Mutations in a minibinder against a DsbC/G N-terminal domain protein

The target is a bacterial disulphide bond isomerase DsbC/G N-terminal domain-containing protein.

Target sequence: MTKKYLAMLVFVLLAGCSSAPSKEQVKESMKKLIPVDFQVVDVRAVSQVPGLVEVVIKAGNQPMVIYMDKKAKYVLSGSLMEVDTKKNLTRETVTKYQTK

Starting minibinder sequence: SEEEVAAQFSGETVRIAAEMMRLHRRAVDQGDEEALRQIAEIIKSLTTKQAENRKEYFKSLVDLSVKQQNSFKFFFFSTLGKGLIDELKRRQ

In silico complex, binder last:
């Protein structure tokens, strides 16, 4: 009896754990703040920082990295750096999406 | 540069926009809520043509901030640009 409830609870928790909002949710939230045309080109959870979502937008052909919460209610601007290595993870993401 | 963007606009456009930016900086840095109300008052006091000119100015600064990959400036100028867009829509 308890094993069945535990398995169902674990399954429900896994199914209900979305680590990132959809591109559509991000676009709708960001439209309230951004006065220029833009595309949301990537939305992904930052595995190194639980609850932090990395968003890549493009205005024209230029990428910009922005951070949000999982529900796309708050935005955070800045750089994400790994302390031990001093790597700038934000710049790495920008470079990945930079068109030539 | 911001100076090169400013050169593309009239001095009157840049001067009022500069006041809006100074007030916005106080709101951001010091939590000055009165500065936010003063910005709203300036926006409402502009003619439609004046508001259009400042909207285009702030949008150009937003575009520059994207090229500079500066997310602080991106949102700083975006807030001011969006305020002008919202007021222009209200006048329609």
């Amino acid at each position: 009896m308890t094993k069945k409830y535990l398995a169902m609870l674990v399954f429900v928790l896994l199914a209900g754990c979305s680590s990132a909002p959809s591109k559509e949710q991000v676009k709708e939230s960001m439209k309230k703040l951004i006065p220029v045309d833009f595309q949301v080109v990537d939305v992904r959870a930052v595995s190194q920082v639980p609850g932090l979502v990395e968003v890549v937008i493009k205005a024209g052909n230029q990428p910009m990295v922005i951070y949000m919460d999982k529900k796309a209610k708050y935005v955070l601007s800045g750089s994400l750096m790994e302390v031990d290595t001093k790597k700038n993870l934000t710049r790495e993401t920008v470079t990945k999406y930079q068109t030539k | 540069s911001e100076e090169e963007v400013a050169a593309q606009f009239s001095g009157e456009t840049v001067r009022i926009a500069a006041e809006m930016m100074r007030l916005h900086r106080r709101a951001v840095d010091q939590g000055d809520e009165e500065a936010l109300r003063q910005i709203a008052e300036i926006i409402k006091s502009l003619t439609t043509k004046q508001a259009e000119n400042r909207k285009e100015y702030f949008k150009s600064l937003v575009d520059l901030s994207v090229k500079q990959q500066n997310s602080f400036k991106f949102f700083f100028f975006s807030t001011l640009g969006k305020g002008l867009i919202d007021e222009l829509k209200r006048r329609q």

Every structure and binding effect here comes from predicting and scoring the complex, and nothing is measured.

We begin with G11E, in the binder's second helix, where the glycine has no consistent contact with the target. The modelled interface deteriorates, and we keep the starting sequence as our working design. The variant cannot be placed reliably on the target, so contacts offer no explanation.

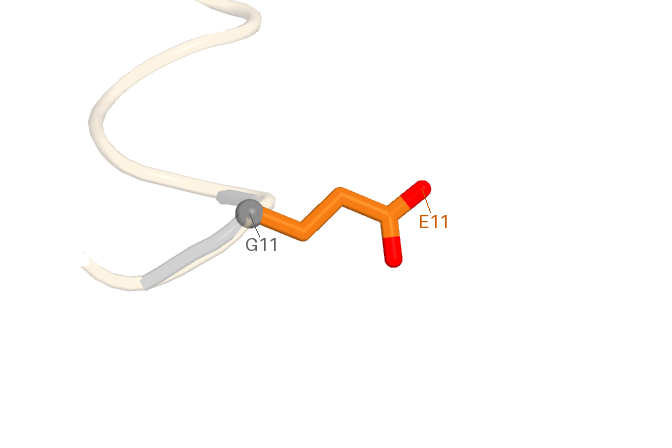
G11E is overlaid on the earlier pose, with the old residue gray and the new one orange, and no target residue, otherwise drawn in blue, is in range. Here and below, any dashes link polar atoms that lie close in one sampled model; the text counts only contacts that most of the models share.

Next is S78F, in helix 5, where the serine rests against the target's P35. Predicted affinity is much lower, and we keep the serine. The binder's placement becomes uncertain, perhaps because a phenyl ring needs more room than this spot offers.

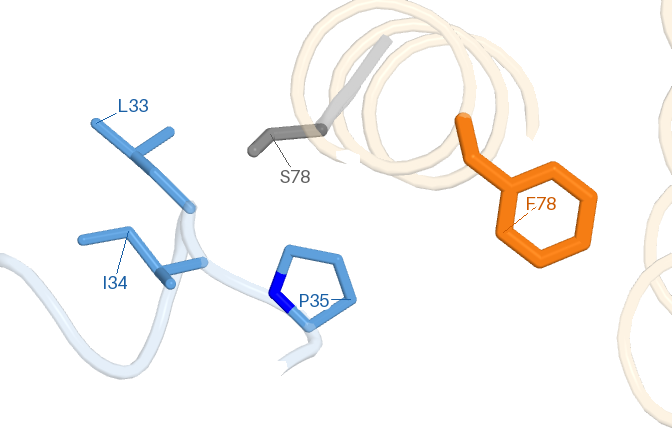
S78F is overlaid on the earlier pose, beside target residues L33, I34 and P35.

In the same helix, F74Y adds a hydroxyl to a ring that sits among the target's I34, I57 and M64. By the score there is little difference, and phenylalanine stays. Tyrosine keeps those partners, suggesting that either ring suits this hydrophobic patch. The binder's S78 and K82 gain contact with target I34, while its V62 loses target V36 and its S71 loses target S77 and G78.

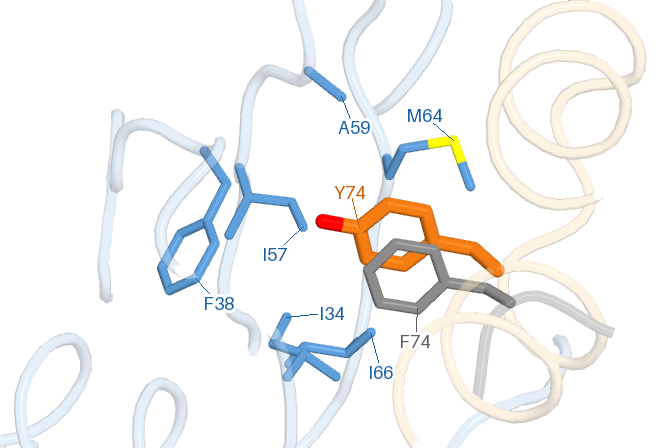
F74Y is shown among target residues I34, F38, I57, A59, M64 and I66.

Round four takes us to helix 4 with K55L, replacing a lysine that makes no lasting contact with the target. The modelled interaction gets stronger, and L55 enters the working design. The leucine has no regular partner either, and the contact gained is between binder K82 and target I34. Any benefit is probably indirect, perhaps through how the helix sits within the binder.

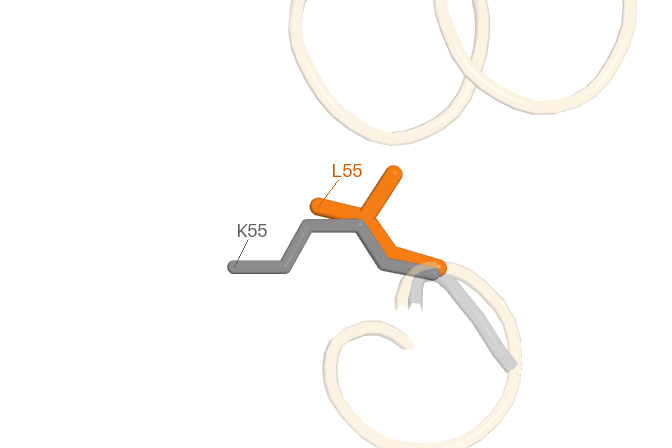
K55L is shown with no target residue near enough to draw.

Now consider K82W. This helix 5 lysine hydrogen-bonds to the backbone of the target's K31 and lies along its K32, L33, I34 and P35. The variant is far inferior by the score, and we set it aside. It has no dependable binding position. A rigid indole is probably a poor substitute for a flexible chain that follows the surface and ends in an amino group.

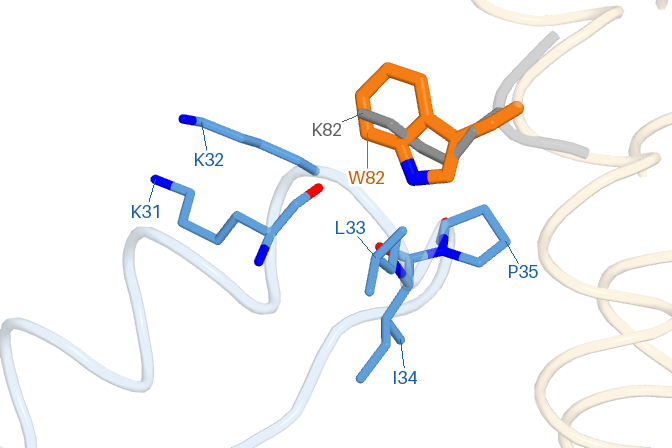
K82W is shown with target residues K31 through P35.

We return to the serine beside target P35 with S78N, a polar replacement. The modelled interface deteriorates sharply, so serine stays. Asparagine touches target I34 and P35, and binder F75 also reaches I34. But binder K82 loses its hydrogen bond, and binder V62 and V66 lose target V36 and A59, respectively. Even modest extra bulk seems to shift the binder off contacts elsewhere.

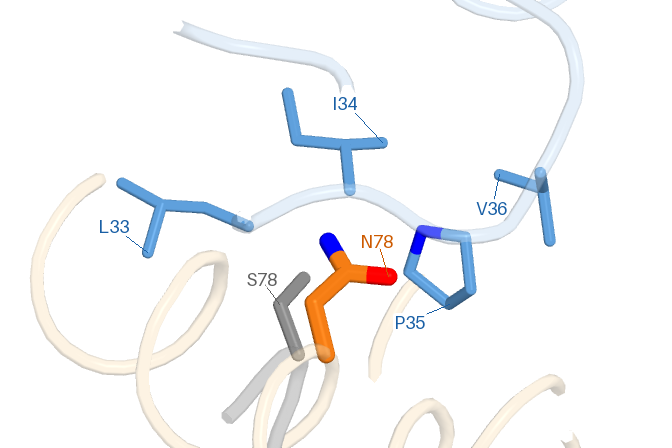
S78N is shown with target residues L33 through V36.

What about S78K, which swaps that same neighbour of target P35 for a long, flexible, charged residue? Predicted affinity is again much lower, and the mutation is dropped. The binder adopts a different pose, in which the lysine only grazes target A59. With aromatic, neutral polar and charged replacements all faring badly, size is the likely common cause.

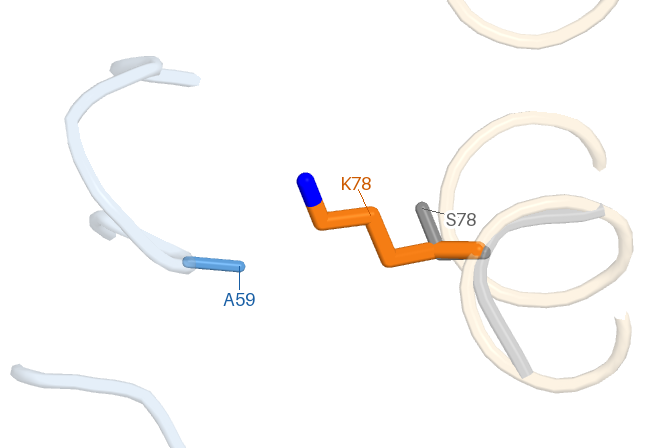
S78K is shown near target A59, with the earlier binder overlaid on the new pose.

Round eight is K82G, which removes the side chain that runs along target K32 through P35 and bonds to the K31 backbone. The modelled interaction gets much weaker, and we retain lysine. Glycine makes no persistent contact, and binder F75 loses target L33. Together with the tryptophan result, this suggests that lysine's reach and hydrogen bonding matter, although glycine may also loosen the helix.

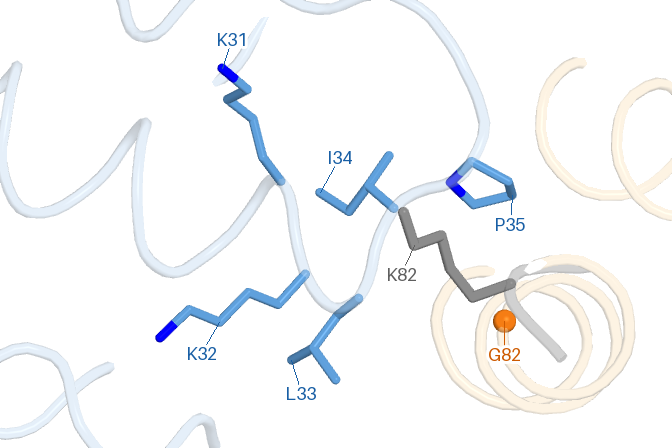
K82G is shown beside target residues K31 through P35.

In the loop between helices 4 and 5, Q69L changes a glutamine that leans on target V94. The result is far inferior by the score, so glutamine remains. Leucine still touches V94, and that contact does not explain the drop. In the starting model the glutamine also hydrogen-bonds to target Q98, which hints that a polar tip is useful here.

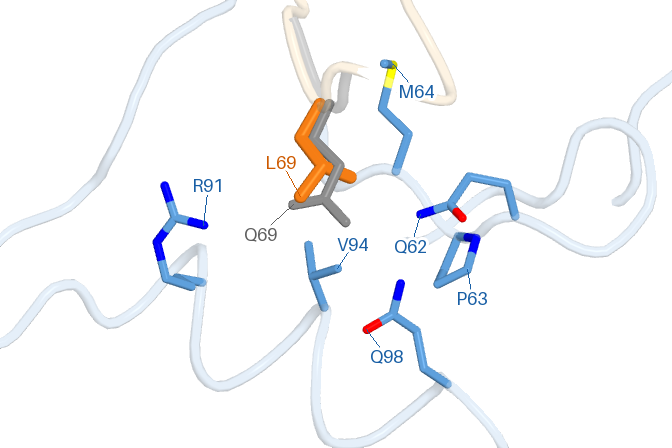
Q69L is shown with target residues Q62, P63, M64, R91, V94 and Q98.

Farther along helix 5, I85W replaces an isoleucine that rests on target P35. The modelled interface deteriorates, and the working design is unchanged. Despite its size, tryptophan only brushes the proline. The binder's V66, S78 and K82 lose contact with target A59, P35 and I34, respectively, so the large ring may disturb how the binder seats itself.

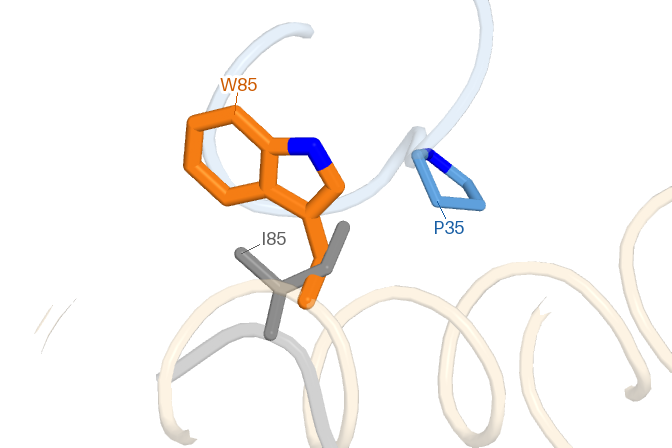
I85W is shown next to target P35.

With T79I, we change a helix 5 threonine that only skims target L33. Predicted affinity is about the same, and threonine stays. Isoleucine engages L33 just as lightly, while binder Q69 loses target V94 and binder K82 loses target P35. This position may be too peripheral for added hydrophobicity to count.

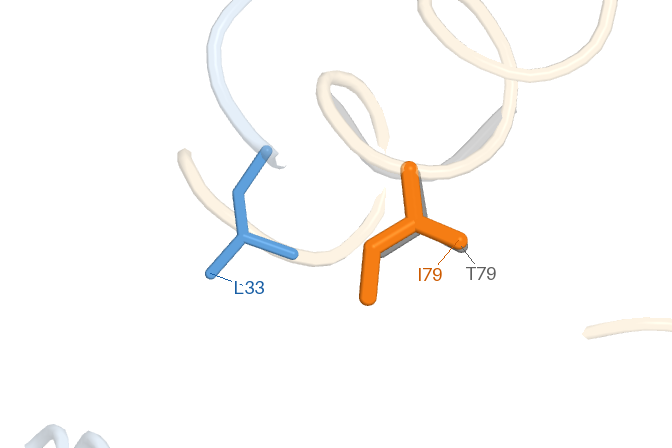
T79I is shown next to target L33.

Round twelve is F75Q, also in helix 5. The phenylalanine contacts the target's M30, L33, I66, V75 and S77. The modelled interaction is essentially unchanged, and we do not carry the mutation forward. Glutamine gives up the hydrophobic partners but touches S77 and hydrogen-bonds to it. That bond may compensate, or the ring may contribute less than its contacts imply.

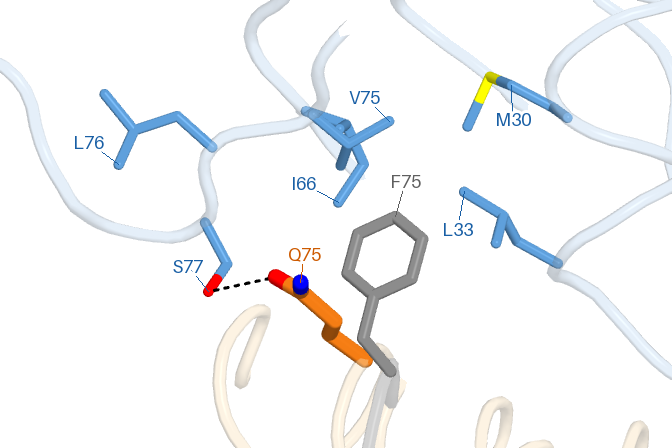
F75Q is shown among target residues M30, L33, I66, V75, L76 and S77.

We go back to the isoleucine on target P35, this time with I85Q. The modelled interface improves, and Q85 joins L55 in the working design. Glutamine still lies against the proline and adds a hydrogen bond to its backbone, although binder S78 loses P35 and binder K82 loses both I34 and P35. The likely advantage is a slender side chain that makes a bond seen with neither isoleucine nor tryptophan.

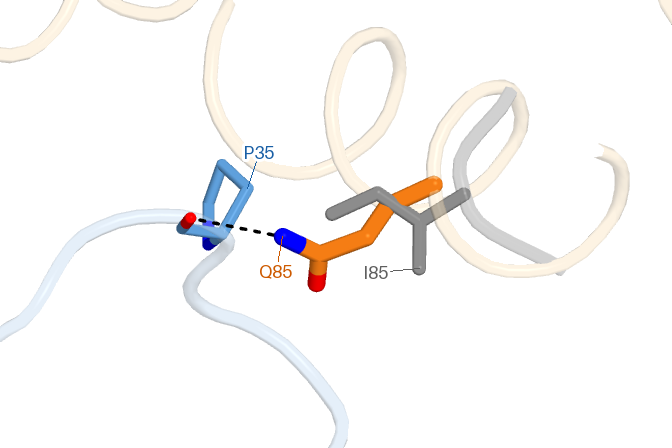
I85Q is shown beside target P35.

On helix 4, D63L replaces an aspartate in glancing contact with target V36. Predicted affinity is higher, and the working design takes on L63. Leucine settles against target V36 and A59. These nonpolar residues probably suit a hydrocarbon side chain better than a carboxylate, which is costly to take out of water.

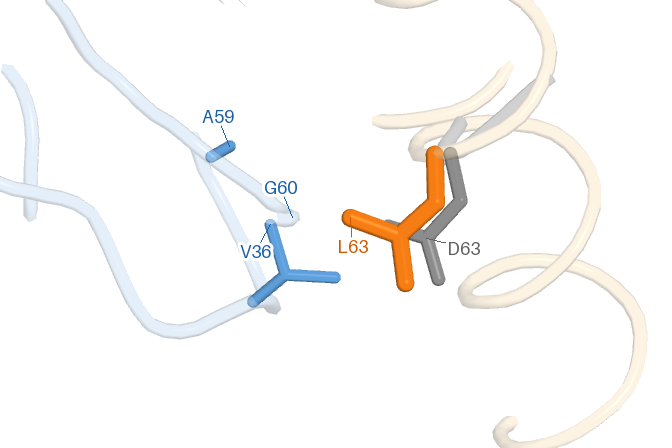
D63L is shown with target residues V36, A59 and G60.

Then comes F75S, removing the ring that now touches target M30, I66, V75 and S77. The variant is roughly level by the score, and phenylalanine is retained. Serine scarcely reaches S77. Binder Q69 gains a hydrogen bond to the backbone of target P63 and binder F74 picks up target I66, while binder S71 loses its bond to target G78. Since both polar replacements are tolerated, the ring appears dispensable, possibly because other contacts can adjust.

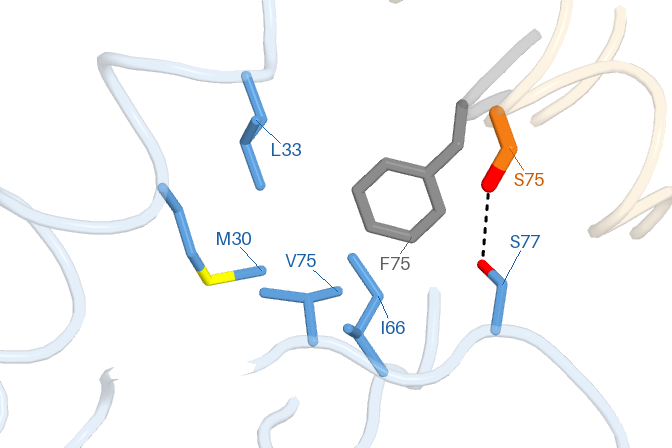
F75S is shown among target residues M30, L33, I66, V75 and S77.

In G81V, a helix 5 glycine that just brushes target P35 acquires a branched side chain. The modelled interaction becomes far weaker, so we keep glycine. Valine does contact P35, as binder S78 and K82 now do again, and binder F75 regains target L33. However, binder K59, L63 and F75 lose target V36, A59 and S77, respectively. Bulk here may tilt the binder and draw helix 4 away.

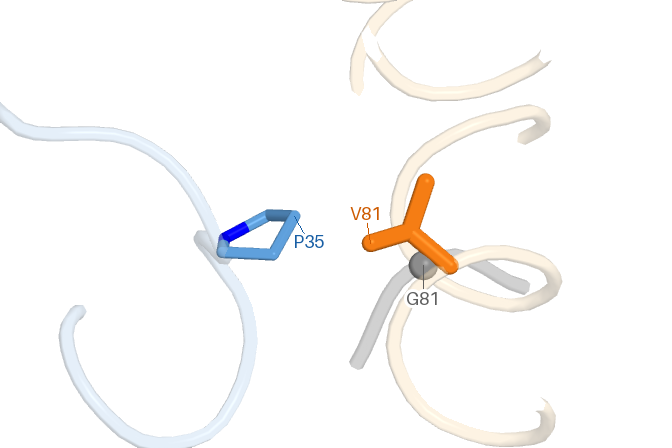
G81V is shown beside target P35.

The best design overall therefore carries K55L, D63L and I85Q. It is far superior to the start by the score, and its interface is predicted with confidence.

Final sequence: SEEEVAAQFSGETVRIAAEMMRLHRRAVDQGDEEALRQIAEIIKSLTTKQAENRLEYFKSLVLLSVKQQNSFKFFFFSTLGKGLQDELKRRQ

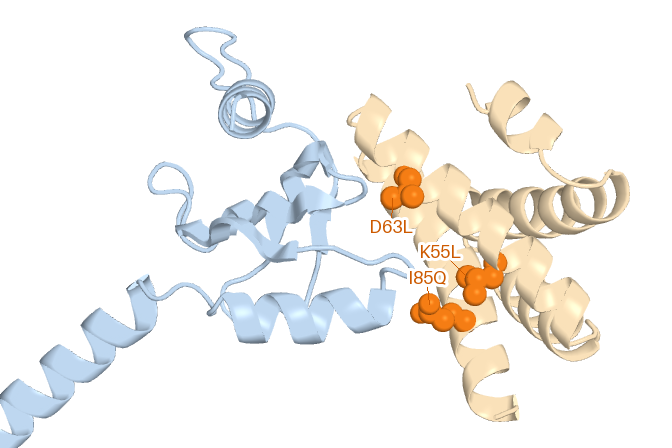
The final complex is shown with the target pale blue, the binder pale orange and the side chains from K55L, D63L and I85Q as orange spheres.

So what does this target want? The predictions favor a binder that meets it with helices 4 and 5 and the loop between them. On helix 4, they favor leucine at 63 against target V36 and A59, and leucine at 55 for reasons the contacts leave open. Binder K59 and V62 also touch V36, binder V66 meets target Q62 and M64, and binder S71 bonds to the target's G78 backbone, though no round tests these. In the loop, the models prefer glutamine to leucine at 69, where it ends up touching target V94 and hydrogen-bonding to target R91.

On helix 5, either phenylalanine or tyrosine at 74 covers target I34, I57 and M64, while positions 75 and 79 tolerate the changes tried. The predictions favor lysine at 82 and glutamine at 85, flexible side chains that hydrogen-bond to the target's backbone at K31 and P35. What they consistently disfavor is added bulk around that proline. For higher predicted affinity, keep binder positions 78 and 81 small, and avoid tryptophan at 82 and 85.